Designing a minibinder against a Thioclava DUF4180 protein

This site on the DUF4180 domain-containing protein from Thioclava poses a mixed chemical problem. A loop carries an arginine and an aspartate close together, among aromatic rings and glycines, while the neighbouring helices add glutamates and methionines. A binder has to cover the greasy surfaces without stranding the charges or backbone polar groups between them. Everything said here about binding, structures and outcomes alike, was computed rather than measured.

Target sequence: MIEKMDNAPGGITGFEVSGTVLAHDVTEALRVVAPSDRLLVQVAPRFDGYMAELVGGMRRACRDGQAERCALIVPKDMRSEATMQGEGDGFRVFTARDEAERWLAA

Starting binder: MRERERLRERLRRFLERRRPLLDRAGEVGPLTYENVAARLERLANAIIETGDPEDARFYANRLREAYREIEALERRLQ

The two are predicted to dock like this:
Amino acid sequence: MIEKMDNAPGGITGFEVSGTVLAHDVTEALRVVAPSDRLLVQVAPRFDGYMAELVGGMRRACRDGQAERCALIVPKDMRSEATMQGEGDGFRVFTARDEAERWLAA
Amino acid sequence: MRERERLRERLRRFLERRRPLLDRAGEVGPLTYENVAARLERLANAIIETGDPEDARFYANRLREAYREIEALERRLQ
Repeated sequence: MIEKMDNAPGGITGFEVSGTVLAHDVTEALRVVAPSDRLLVQVAPRFDGYMAELVGGMRRACRDGQAERCALIVPKDMRSEATMQGEGDGFRVFTARDEAERWLAA
Repeated sequence: MRERERLRERLRRFLERRRPLLDRAGEVGPLTYENVAARLERLANAIIETGDPEDARFYANRLREAYREIEALERRLQ
């Protein structure tokens, strides 16, 4: 499940991810957002999908110009899994939301 | 920690037996051996490390469903 956050800071479009998520689910969720240059995605502890599908969708959005910066926030036990998909080109992985928000606002 | 060792050993055997198939799947999609192994290990670790029986049941159901998904993938690729 991908749901838009109600409490994202101004200038940031945020989503919370739980359960099983496929790459096309990410693409569809991002389509309903006006072109935002700062994307924040927070993974819930009960995420049971493939990190590759989530990261793949987010990285594609950054490469295709839908978002200039994409921050993925994951529980600590998922950090290695998320980073093994690759960082860079406007996509970064965090384990603290405050840190991600600061990076997005820079 | 005999239960932890048995779960991880079963998972290792399940994945190793399927590595050639998962490598083929990874040629056309994101479900490489490494990505599948990472997810299944995460689910197994969650079962082992939670202190809450309800969470353990939730993750066990998810792991069982993940096994079924991989078996279905095998049938499609063979």

The starting binder met the target mainly with its second and third helices. Each design was compared with its parent, the best design up to that point.

F58W/N61D increased predicted affinity by a large margin. On the binder's third helix, Phe58 had rested against the target's Arg46, and Trp58 kept that contact while also reaching Gly19 and Asp48. The broader indole plausibly covered more of this loop surface. Position 61 had no lasting contact with the target before or after. The gain came even though the binder's Arg39 lost a hydrogen bond to the target's Asp48 backbone and its Arg62 lost a salt bridge to the same residue. Both mutations were carried forward.

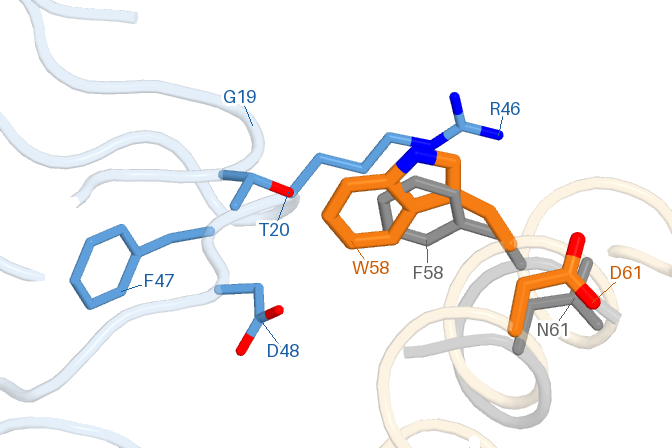
F58W/N61D near target Gly19, Arg46 and Asp48, with old side chains in gray, new ones in orange and target residues in blue. Only one of the repeated predictions is pictured each time, with dashes for its possible hydrogen bonds; the text counts only contacts that most of the models share.

A38S/R42E gave a far poorer predicted binder, with no reliable bound arrangement. Both positions lie on the second helix. Ala38 had sat against the target's Glu81, while Arg42 formed a salt bridge with Glu81, hydrogen-bonded to the backbone of Phe47 and Gly49, and leaned on Phe47 and Met78. Glutamate cannot donate those hydrogen bonds and would face a like charge, which makes R42E the likelier cause, though it was not tested alone.

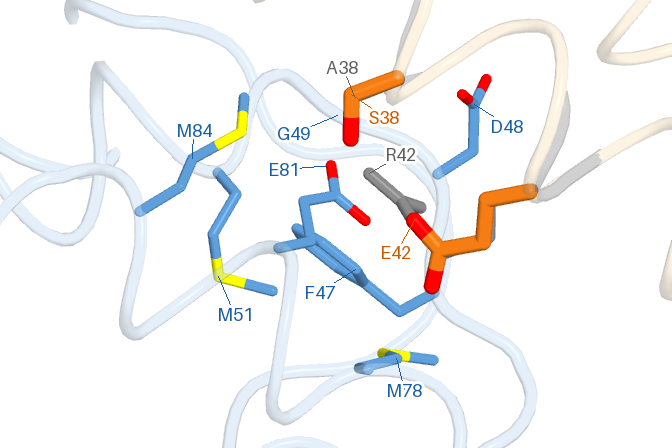
A38S/R42E overlaid on the parent's pose, near target Phe47, Gly49, Met78 and Glu81.

With V28F/L31P, predicted affinity stayed about level, and the parent was retained. Position 28, on the first helix, made no persistent contact as either residue. In the following loop, Pro31 lay against the target's Tyr50 as Leu31 had. Nearby contacts were reshuffled: the binder's Pro30 picked up Glu53, its Asn35 traded Ala52 and Gln85 for Tyr50, and its Val36 lost Tyr50. These gains and losses may simply have cancelled.

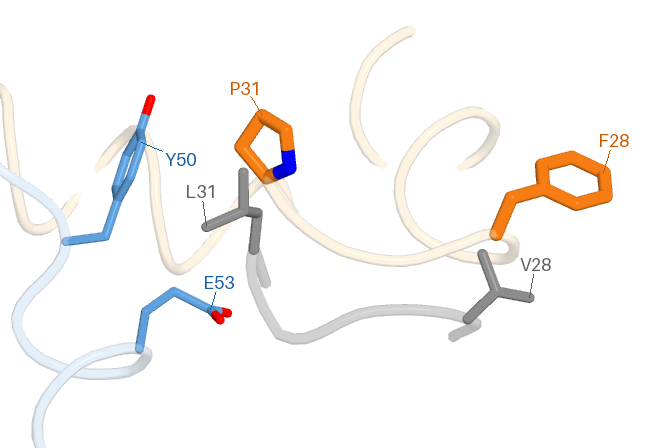
V28F/L31P beside target Tyr50 and Glu53.

Predicted affinity decreased sharply with R39N/R42M, and the model could not place the binder with confidence. In the parent, Arg39 on the second helix formed a salt bridge with the target's Asp48, lay along Gly49 and Tyr50, and hydrogen-bonded to Tyr50. Asparagine is shorter and neutral. Methionine could imitate the greasy stem of Arg42 but not its polar tip. The pair removed the positive partners of target Asp48 and Glu81 together, so neither mutation can take the blame alone.

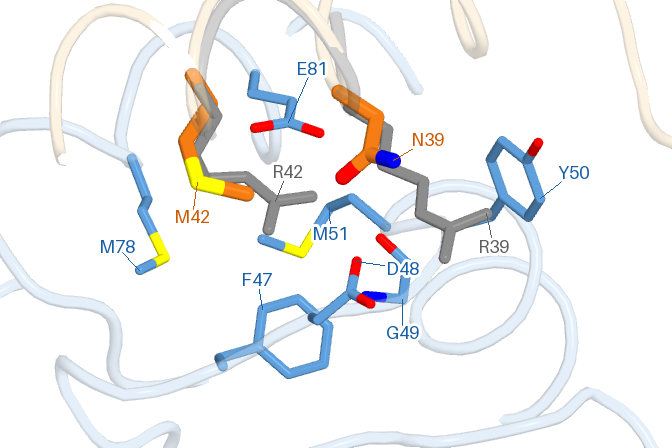
R39N/R42M overlaid on the parent's pose, near target Asp48, Tyr50, Met78 and Glu81.

R39W/D55W also made a much poorer predicted binder that lacked a dependable pose. Besides the bridge from Arg39 to the target's Asp48, it gave up the one from Asp55, on the third helix, to the target's Arg46. Tryptophan offers plenty of surface, but here it probably could not make up for losing complementary charges.

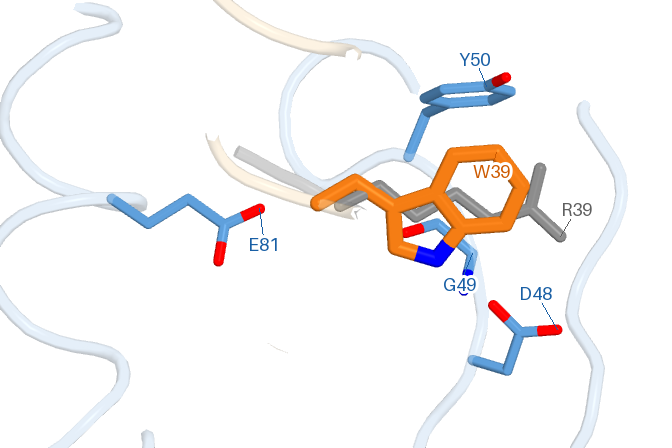
R39W overlaid on the parent's pose, near target Asp48, Gly49 and Tyr50.

V36T/D55F caused a large decrease in predicted affinity, again leaving the binding mode uncertain. Val36, on the second helix, had touched the target's Tyr50, and threonine put a hydroxyl into that nonpolar contact. Phe55 could not supply the negative charge that had paired with the target's Arg46. Two aromatic replacements of Asp55 had now fared badly, which suggested that the charge mattered, although each came with another interface mutation.

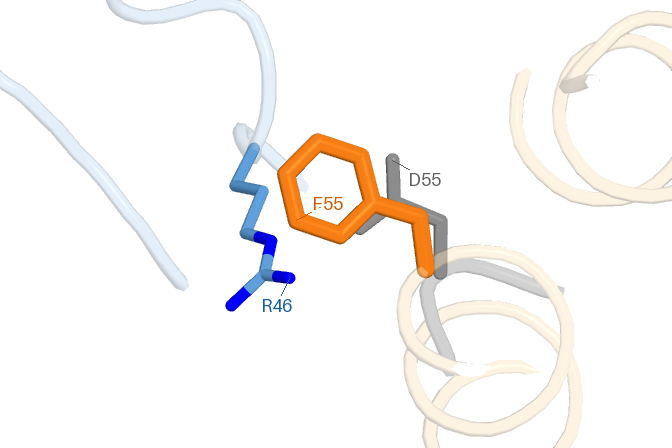
D55F beside target Arg46.

R39K/L43H left predicted affinity essentially unchanged and was not adopted. Lys39 preserved the salt bridge to the target's Asp48 and the contacts with Gly49 and Tyr50, though not the hydrogen bond to Tyr50. One helical turn along, His43 touched Asp48 as Leu43 had and added a hydrogen bond to it. The binder's Arg62 also regained its bridge to Asp48. A long, positive side chain seemed sufficient at 39, and the added polar contacts brought no net benefit.

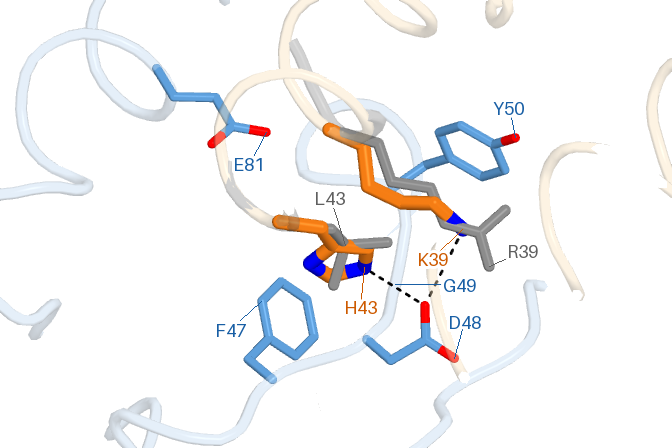
R39K/L43H near target Asp48, Gly49 and Tyr50.

For L31Y/R39A, predicted affinity fell steeply and no trustworthy pose emerged. Tyr31 put a larger ring where the binder's leucine had met the target's Tyr50. Ala39 had neither the charge to pair with target Asp48 nor the length to lie along Gly49 and Tyr50. Tyr31 may have contributed, but every neutral replacement at 39 had appeared in a much poorer design, whereas lysine was tolerated.

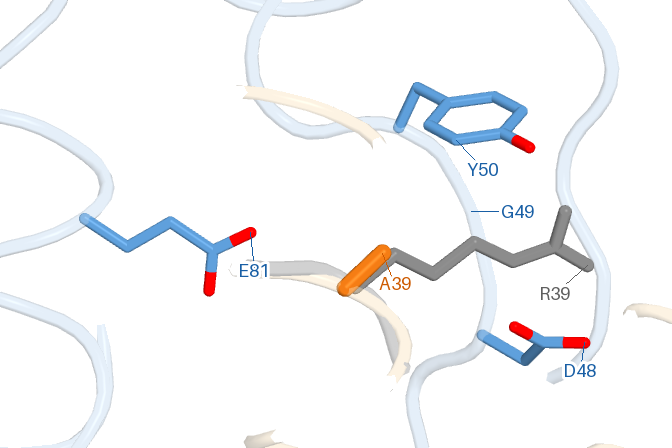
R39A overlaid on the parent's pose, near target Asp48, Gly49 and Tyr50.

A44L/W58F was a poorer predicted binder than its parent. Position 44, on the second helix, stayed clear of the target. Phe58 still touched the target's Arg46 and Asp48 but no longer reached Gly19, and the binder's Arg39 exchanged its salt bridge with Asp48 for a backbone hydrogen bond. This partial reversal of the first design supported the idea that the larger ring at 58 was useful.

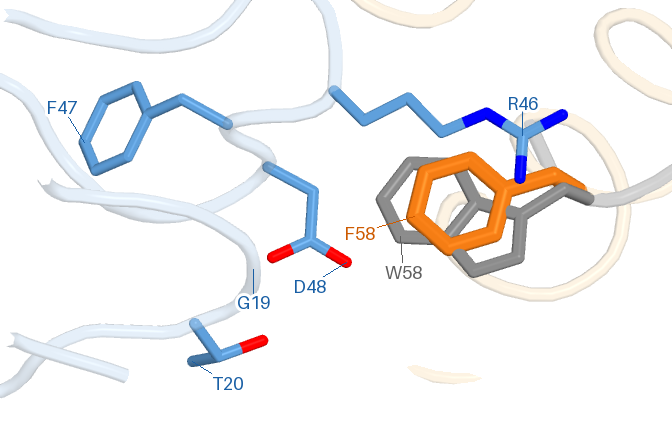
W58F near target Gly19, Arg46 and Asp48.

A38I/Y59H decreased predicted affinity. Ile38 kept alanine's contact with the target's Glu81 and extended to Met84. On the third helix, Tyr59 had hydrogen-bonded to the backbone of the target's Pro45, whereas the shorter His59 only grazed Pro45 and Arg46. Either the lost bond or the extra bulk beside Glu81 could have been responsible.

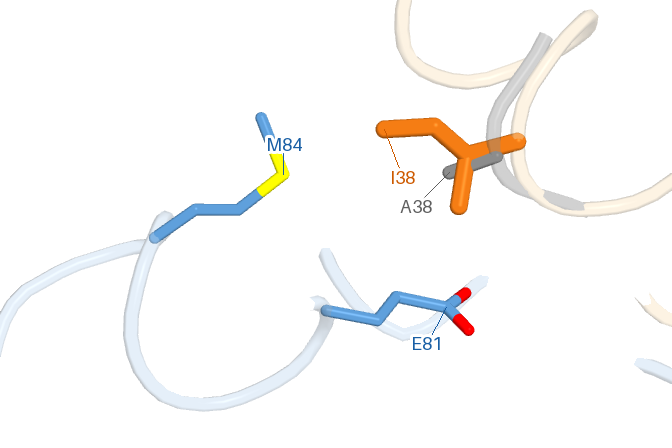
A38I beside target Glu81 and Met84.

R2S/Y59H increased predicted affinity, and both mutations entered the parent. Position 2, at the binder's N-terminus, had no regular contact with the target, and His59 again merely brushed the target's Pro45 and Arg46. The contacts do not explain the gain. The result did show that the Tyr59 hydrogen bond was dispensable, and it pointed toward Ile38 as the liability in the previous design.

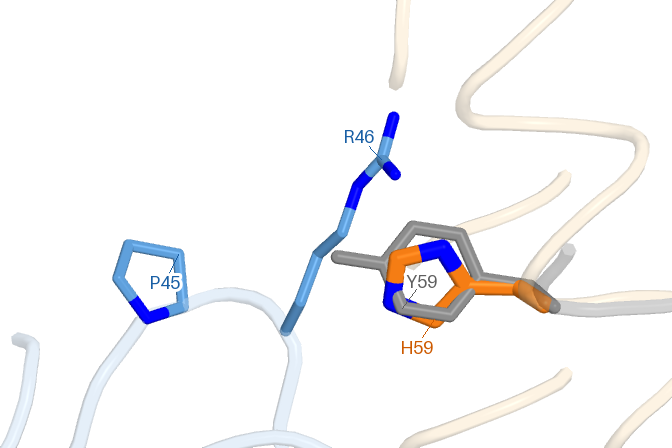
Y59H beside target Pro45 and Arg46.

E34R/E54Y was neither a better nor a poorer predicted binder, so the parent stood. On the second helix, Arg34 kept the glutamate's contact with the target's Met84 and added a hydrogen bond to its backbone. On the third, Tyr54 lost the faint contact that Glu54 had with the target's Arg46. Both positions looked peripheral, and a hydrogen bond exposed to water often adds little.

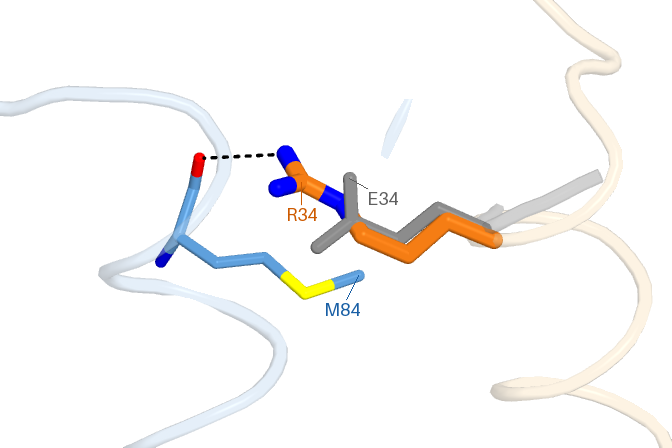
E34R beside target Met84.

Predicted affinity went down with N35Q/A38K. On the second helix, Gln35 still met the target's Ala52 but lost the hydrogen bond that Asn35 had made to Gln85. Lys38 touched the target's Glu81 and Met84 without forming a salt bridge. As with isoleucine, a larger residue at 38 reached further without improving the design, although the change at 35 could also account for the decrease.

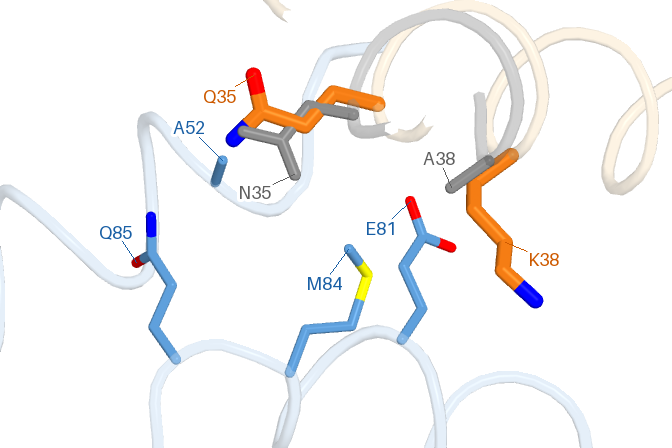
N35Q/A38K near target Ala52, Glu81, Met84 and Gln85.

V36I/D52S made no real difference to predicted affinity and was set aside. Ile36 sat against the target's Tyr50 just as valine had, so either branched hydrocarbon appeared to suit that ring. Ser52, in the loop before the third helix, dropped the marginal contact between Asp52 and the target's Arg46. The binder's Glu49 also came close to the target's Asp77, a pairing of like charges with no evident net cost.

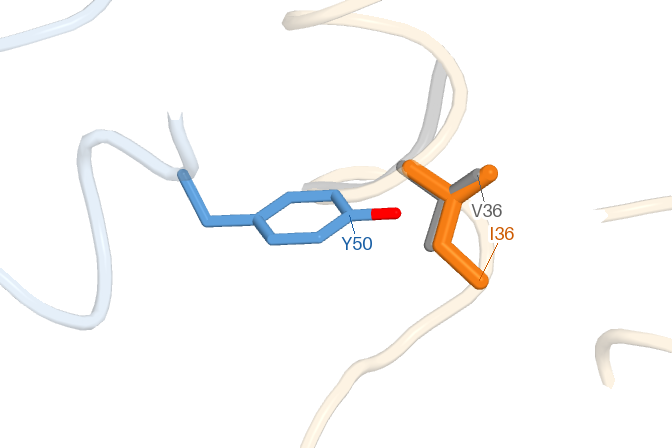
V36I beside target Tyr50.

L31E/A44L gave a better predicted binder and became the parent. Glu31 only skimmed the target's Tyr50, but the binder's neighbouring Pro30 now settled against Ala23, Tyr50 and Glu53. The binder's Asn35 lost its contacts with Ala52 and Gln85, and its Arg39 lost the hydrogen bond to Tyr50. A polar residue at 31 may have let the loop reseat, with the proline ring covering the tyrosine. Leu44 remained away from the target, but it could have helped the binder's own fold, so the credit cannot be assigned to one mutation.

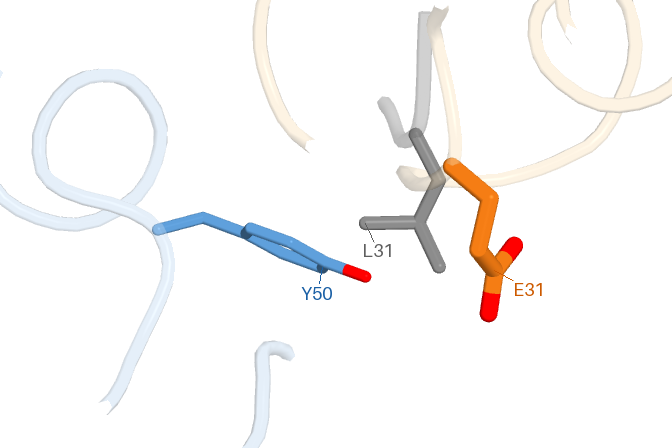
L31E beside target Tyr50, with the earlier binder overlaid on the new pose.

A38R/R42W decreased predicted affinity drastically, and no convincing complex was obtained. Arg42 had still been bridging to the target's Glu81, bonding to the Gly49 backbone and lying against Phe47 and Met78. Tryptophan is neutral and much less flexible. An arginine at 38, in place of the alanine next to Glu81, did not rescue the design, which suggests that the placement of the charge mattered as well as its presence.

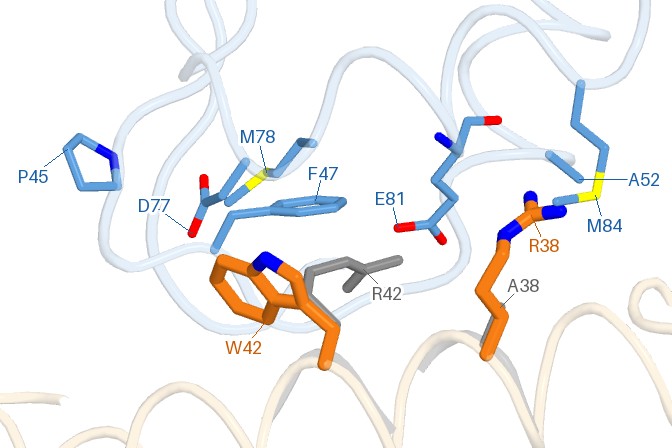
A38R/R42W overlaid on the parent's pose, near target Phe47, Met78 and Glu81.

The best design overall carried R2S/L31E/A44L/F58W/Y59H/N61D. It was a far better predicted binder than the starting sequence, with a confidently modelled interface.

Final binder: MSERERLRERLRRFLERRRPLLDRAGEVGPETYENVAARLERLLNAIIETGDPEDARWHADRLREAYREIEALERRLQ

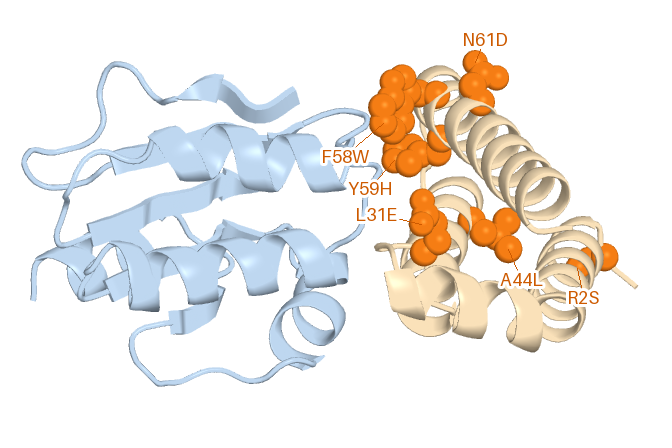
The final complex, with the target in pale blue, the binder in pale orange and the side chains that differ from the start as orange spheres.

The predictions favored a binder that answered each of this site's central charges. That meant Arg42 against the target's Glu81, Phe47, Gly49 and Met78, arginine or lysine at 39 against the target's Asp48, and Asp55 against the target's Arg46. Around these, they favored the broad ring of Trp58 over the target's Gly19 and Arg46, with Pro30 and valine or isoleucine at 36 covering the target's Tyr50. The binder's Leu43 and Arg62 flanked target Asp48, and its Asn35 ended up touching Tyr50 and hydrogen-bonding to Glu53. Position 38 did best as alanine, while 34, 43, 54 and 59 tolerated change.

Since the mutations came in pairs, these preferences are inferences. The predictions argued against removing or reversing the charges at binder positions 39, 42 and 55, against bulk at 38, and against shrinking the ring at 58.